Biochemist: The target is a DUF7740 domain-containing protein from Moabitevirus, possibly a single domain of it: MSVPSANGTSMDELRCFMDVLMTIAISYKIHNGNPGKVMATAMLVLQRVPYDYPKEVCKAVINDPKNTLAIVNTITMSHFKRPIIIPSERDLKRG

The starting design is an 83-residue minibinder: SNKKGLSKKEKLELKLEALDVHLENMIKLRQGHEEEVQKAVEKAGGKPSPKLDRRIEKLEEKVMRKLQKEYRKFDRKVDKIDQ

Modelled complex:
Amino acid sequence: MSVPSANGTSMDELRCFMDVLMTIAISYKIHNGNPGKVMATAMLVLQRVPYDYPKEVCKAVINDPKNTLAIVNTITMSHFKRPIIIPSERDLKRG
Amino acid sequence: SNKKGLSKKEKLELKLEALDVHLENMIKLRQGHEEEVQKAVEKAGGKPSPKLDRRIEKLEEKVMRKLQKEYRKFDRKVDKIDQ
Repeated sequence: MSVPSANGTSMDELRCFMDVLMTIAISYKIHNGNPGKVMATAMLVLQRVPYDYPKEVCKAVINDPKNTLAIVNTITMSHFKRPIIIPSERDLKRG
Repeated sequence: SNKKGLSKKEKLELKLEALDVHLENMIKLRQGHEEEVQKAVEKAGGKPSPKLDRRIEKLEEKVMRKLQKEYRKFDRKVDKIDQ
């Protein structure tokens, strides 16, 4: 796949962190809060993420998948000063 | 699926490969978004305005829809591996 850039230390960490949060939040919304689906996604992500803090996010979701959105929003507000907003509840109902 | 009779380990490996592609596509989509935002800022002359803010908001909505579509592709791959 792609090769990490030699200059990508802290920006790569930030992008990884955002991608982890986005993947988990989207998983939750697409599956209408299904804890088994969200947990399965978080367990896969945990296997691939090399950074400690995104790992702790995955572990928190695995331990309490029904509260995934609250966990993600709390972390997002702490780091980015706004929640992750996923488009359209209509898309979630259809999917 | 084309992968009938896979072991638990083989299924995990395929799912992790699908995750790798998914994360790479997320990176590409977010990089494309960053480029679109930069172009919009340059066209505004670097000058903050409510009009620029609304444009950036629309760009963010657009990339969020693309990210959701990308997740659905990944999700379908995982479902097929598990079948």

How does it sit?

Structural biologist: Two helices meet a mostly helical surface. On the first, binder L16, L19 and D20 gather around target R48. On the second, binder Y71 lies against target T23, I26, S27 and I30. All structures and outcomes here are computed predictions, not laboratory measurements.

Biochemist: With that as the working design, what does the first trial, Y71->Q with D79->E, do?

Structural biologist: It gives a large predicted loss, with no reliable placement of the binder. Y71 hydrogen-bonds to target S27, H31 and T41, while D79 pairs with target K37. Removing the ring is the likelier cause, though neither substitution is isolated.

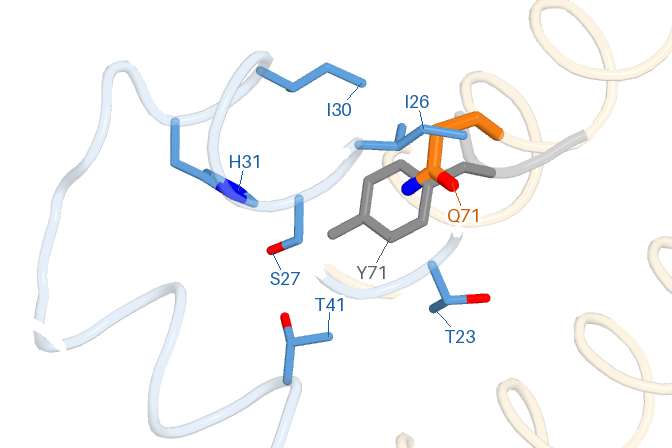
Y71->Q, old side chain gray and new orange, with target T23, I26, S27, I30, H31 and T41 in blue. Throughout, dashed lines are the polar contacts of just the one model drawn; the discussion ignores those that don't recur across predictions.

Biochemist: And L19->E?

Structural biologist: The modelled interaction gets much weaker, and the pose becomes uncertain. Leucine nestles against target L44, V45 and R48, a largely greasy patch where burying a carboxylate is probably costly.

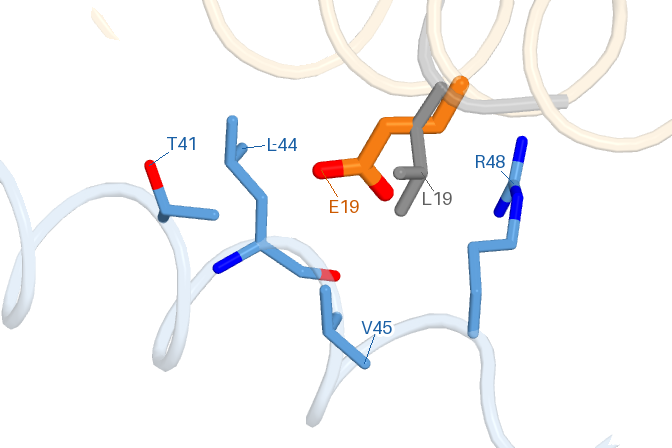
L19->E, overlaid on the earlier pose, with target L44, V45 and R48.

Biochemist: What about L16->R with R65->K?

Structural biologist: That is predicted to bind worse. L16 rests on target Q47 and R48, whereas arginine only grazes target L44, perhaps repelled by R48. Binder position 65, on the second helix, has no lasting contact either way.

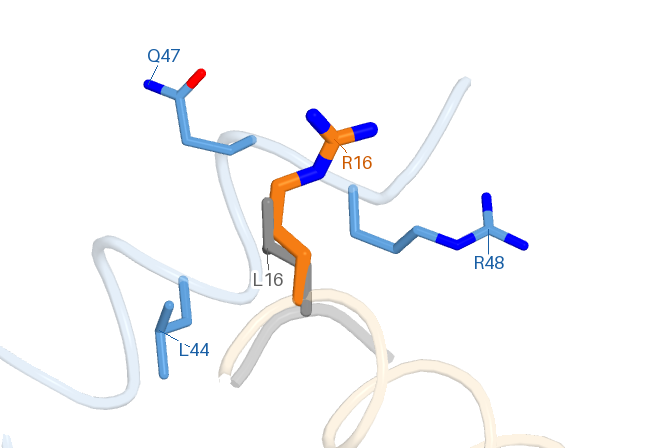
L16->R with target L44, Q47 and R48.

Biochemist: M64->I, R72->L and V78->F together?

Structural biologist: A predicted loss. Along the second helix, residue 64 trades target M22 for I85 while keeping P87, residue 72 stays on target I30, and the bulkier F78 presses on target A40 and L44. These contacts single out no culprit.

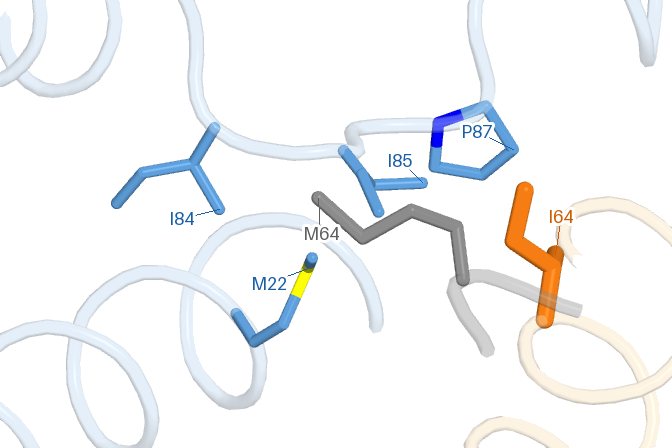
M64->I with target M22, I85 and P87.

Biochemist: How does L16->D fare?

Structural biologist: It is inferior by the score. Aspartate still meets target R48 but loses Q47, suggesting that leucine's nonpolar bulk matters more here than a complementary charge.

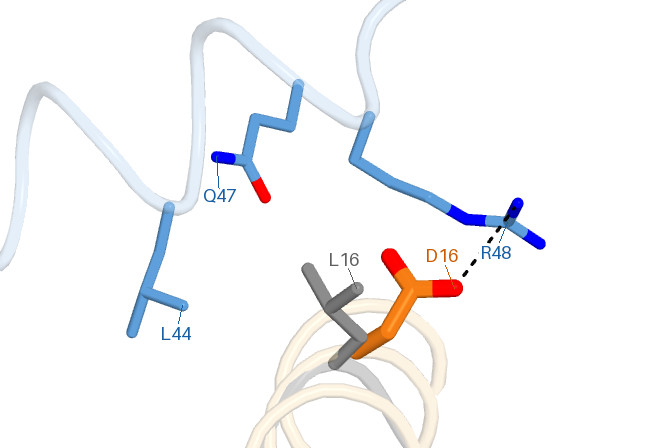
L16->D with target L44, Q47 and R48.

Biochemist: And R72->L alone?

Structural biologist: The prediction is essentially unchanged. Both side chains lean on target I30, so a hydrocarbon stretch apparently suffices. The working design keeps arginine.

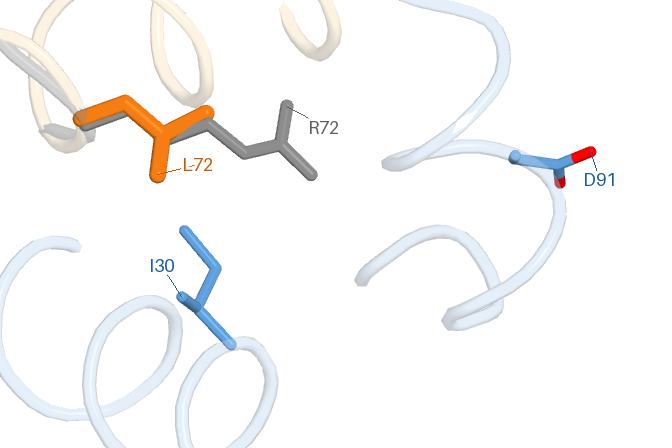
R72->L with target I30 and D91.

Biochemist: What of K15->F, L19->F and Y71->T?

Structural biologist: They are predicted to bind far worse, leaving no trustworthy pose. K15 and L19 normally share target L44, where two rings might crowd, and threonine probably cannot span tyrosine's site. Any of the three could contribute.

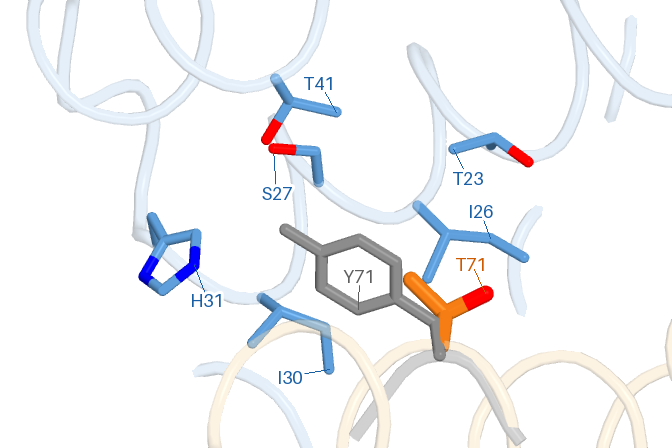
Y71->T, overlaid on the earlier pose, with target S27, I30, H31 and T41.

Biochemist: Does E24->D matter?

Structural biologist: It scores about the same. This first-helix position holds no persistent target contact with either acid.

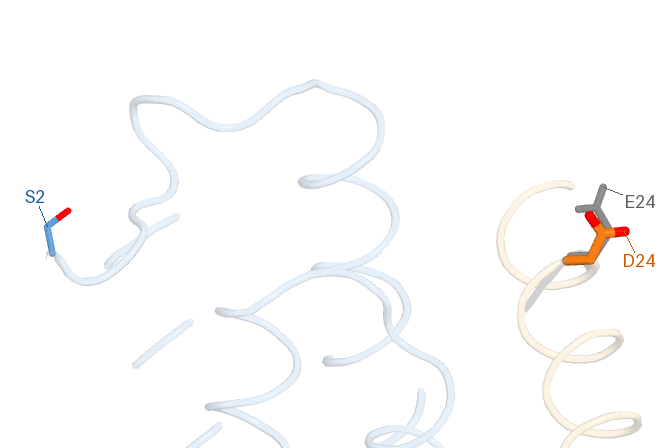
E24->D with target S2.

Biochemist: And E60->Q?

Structural biologist: The score stays level. The neutral amide gives up the second helix's salt bridge to target R82 and finds no replacement, so that bridge seems to contribute little.

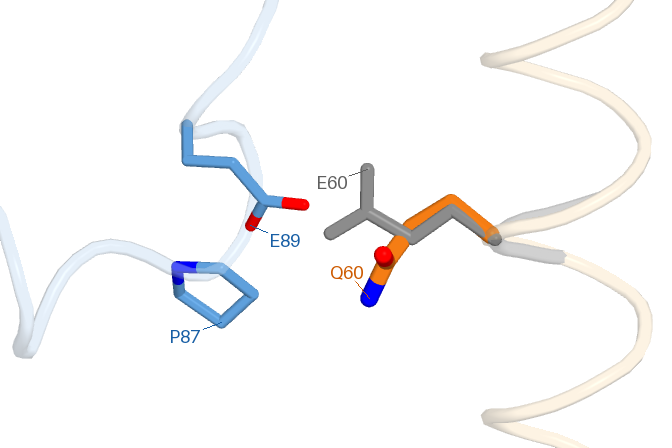
E60->Q, the old binder overlaid on the new pose, with target P87 and E89.

Biochemist: What happens with L16->P, L19->A and R30->E?

Structural biologist: The modelled interaction gets weaker. Proline loses target Q47 and may strain the first helix, despite a backbone hydrogen bond to target R48. Alanine reaches only target L44, and E30 leaves target M18 to sit near the like-charged D19. Each is a plausible cost.

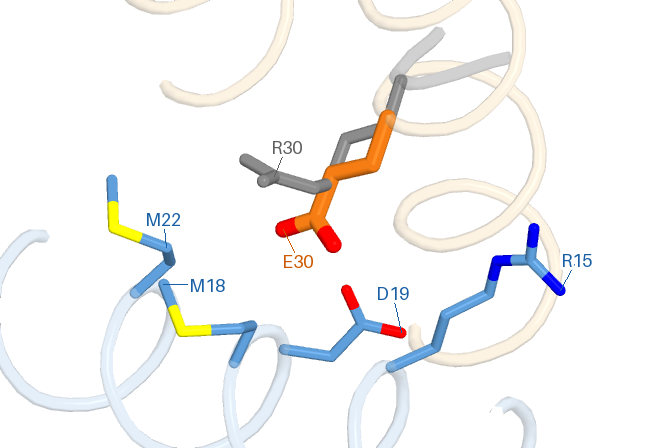
R30->E with target R15, M18, D19 and M22.

Biochemist: How about E17->N?

Structural biologist: No appreciable predicted change. Either residue merely brushes target R48 from the first helix.

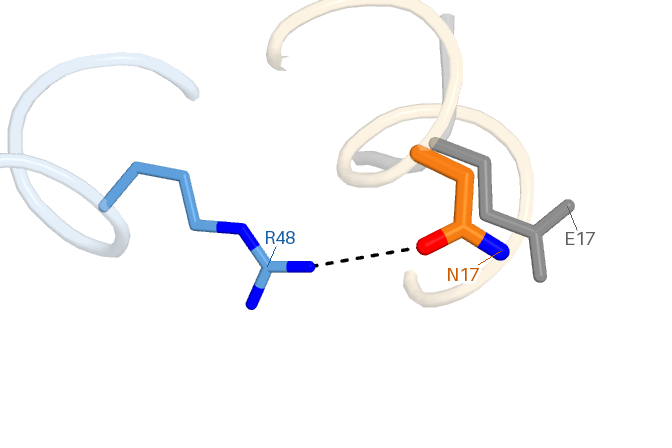
E17->N with target R48.

Biochemist: And Y71->R with R72->P?

Structural biologist: That pair is far inferior by the score, and its placement is unreliable. Arginine presumably fits the tyrosine site poorly, and proline may disrupt the second helix beside target I30, but their effects cannot be separated.

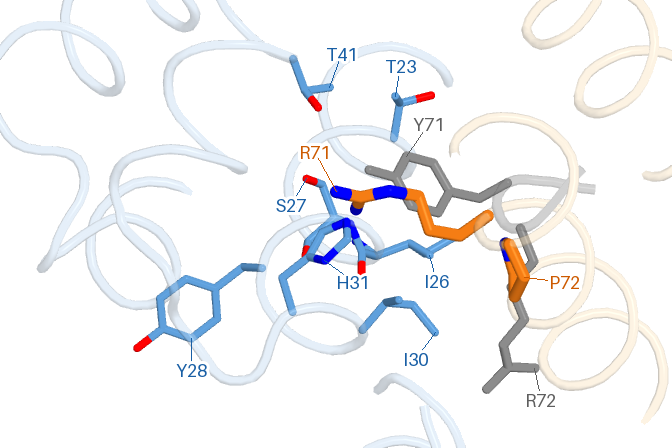
Y71->R and R72->P, overlaid on the earlier pose, with target I26, S27, I30 and H31.

Biochemist: What does D75->S do?

Structural biologist: It brings a predicted gain and enters the working design. Aspartate on the second helix hydrogen-bonds to target H31, which serine hardly reaches, so the contacts don't explain this. Possibly a charge there costs more to desolvate than the bond repays.

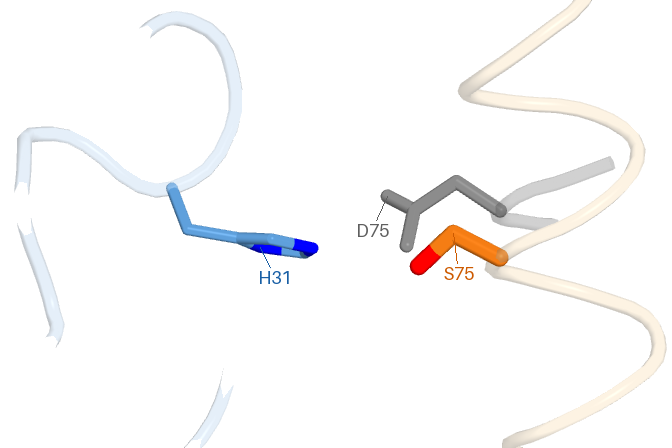
D75->S with target H31.

Biochemist: Then E57->K with M64->I?

Structural biologist: The score is about even, and neither is kept. Binder residue 57 stays off the interface. Isoleucine gives up methionine's contacts with target M22 and I86 and only skims P87, while a new salt bridge from binder R72 to target E89 may compensate.

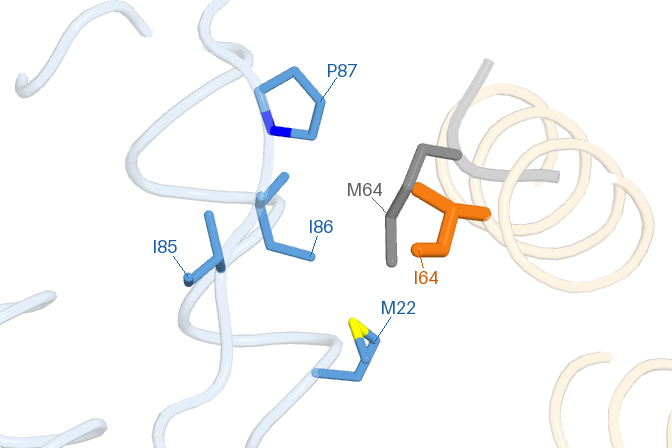
M64->I with target M22, I86 and P87.

Biochemist: And L19->M with Q68->V?

Structural biologist: The modelled interaction gets stronger, and both carry forward. Flexible, nonpolar methionine keeps target L44, V45 and R48, while valine adds target I30 to glutamine's I26 contact. Binder F74 also settles on target L44, though binder D20 packs less against target R48. Either substitution could be responsible.

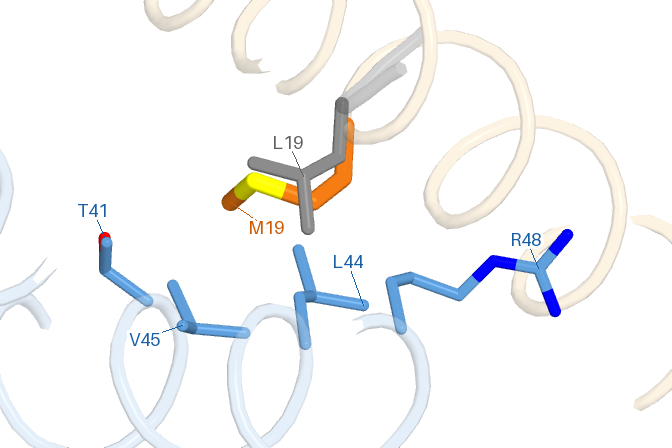
L19->M with target L44, V45 and R48.

Biochemist: What about K3->Y, I27->K and E60->Q?

Structural biologist: This variant is predicted to bind better and becomes the working design. Residue 3, in a loop, stays clear of the target, and residue 27 still just grazes target D19. Q60 exchanges the bridge to target R82 for contact with I85. Meanwhile binder M26 gains target T23, and binder V68 leaves target I26 and I30. E60->Q alone is neutral in the earlier background, so the credit stays with the combination.

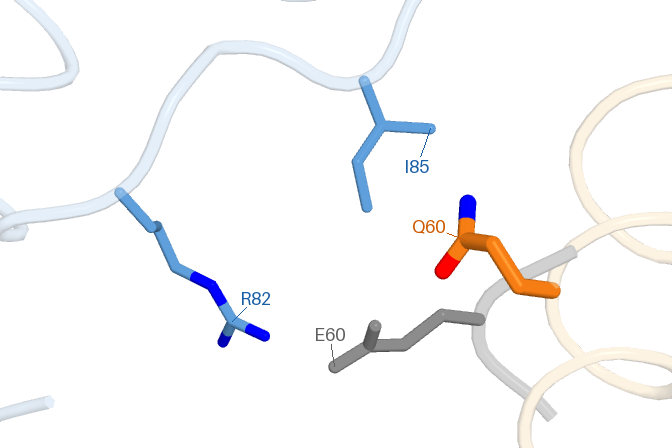
E60->Q with target R82 and I85.

Biochemist: And E61->A, Y71->Q and F74->L?

Structural biologist: A predicted loss. Glutamine touches target T23, I26 and I30 and bonds to the T23 backbone, but lacks tyrosine's hydrogen bonds to target S27, H31 and T41. L74 lets go of target L44, and A61 loses a glancing contact with target D91. The missing rings probably matter most.

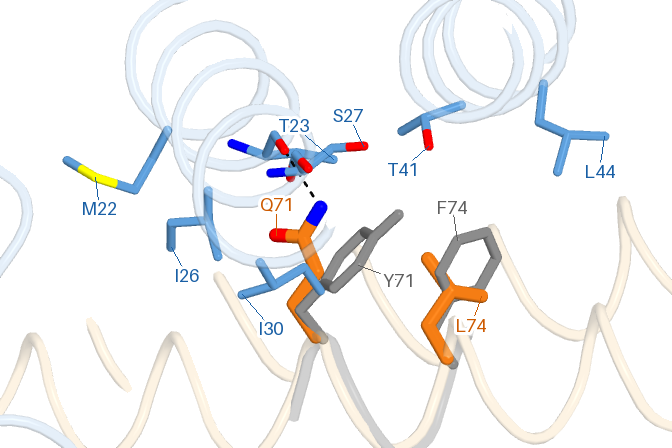
Y71->Q and F74->L with target T23, S27, I30, T41 and L44.

Biochemist: How does K15->L fare?

Structural biologist: It makes little predicted difference and is not kept. Leucine lies on target L44 much as lysine's carbon chain does. Binder L16 and F74 lose that same partner, while binder E34 gains a salt bridge to target R15.

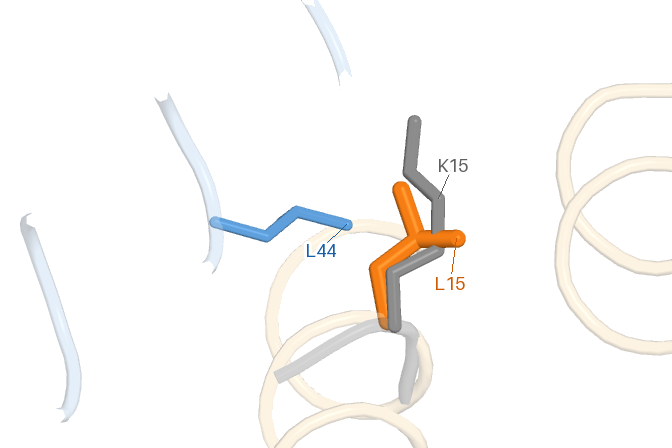
K15->L with target L44.

Biochemist: Which design comes out best overall?

Structural biologist: The one carrying K3->Y, L19->M, I27->K, E60->Q, Q68->V and D75->S. It is far superior to the start by the score, with a confidently modelled interface: SNYKGLSKKEKLELKLEAMDVHLENMKKLRQGHEEEVQKAVEKAGGKPSPKLDRRIEKLQEKVMRKLVKEYRKFSRKVDKIDQ

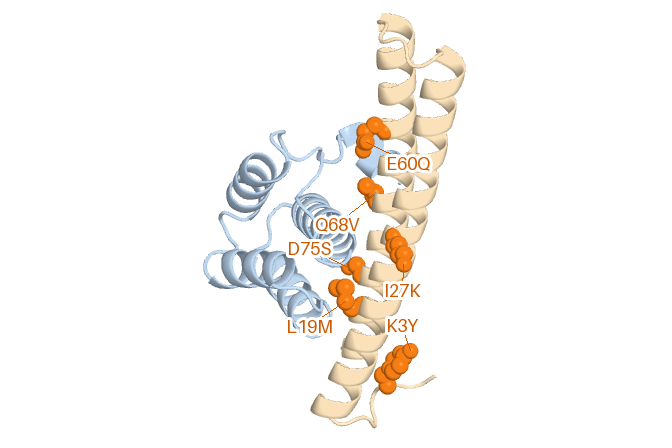
The whole final complex, target pale blue and binder pale orange, with side chains that differ from the start as orange spheres.

Biochemist: So what does this target want from a binder?

Structural biologist: The predictions favor two anchors. One is tyrosine at binder position 71, supplying a ring for target T23, I26 and I30 and hydrogen bonds for S27, H31 and T41. The other is nonpolar cover for target L44, V45, Q47 and R48, from binder L16 and methionine or leucine at 19, with F74 alongside.

Around these, the best design sets binder M26 and M64 on target M22, and binder V68 on target P87 and L92. Binder D20, R30 and D79 form salt bridges with target R48, D19 and K37 respectively. Small, neutral serine is favored over aspartate at binder position 75, while 15, 17, 24 and 72 tolerate their single substitutions.

The predictions argue against charge at binder position 16, an acid at 19, and replacing Y71. Prolines within the helices also look unfavorable, although they, like the Y71 replacements, appear only alongside other substitutions.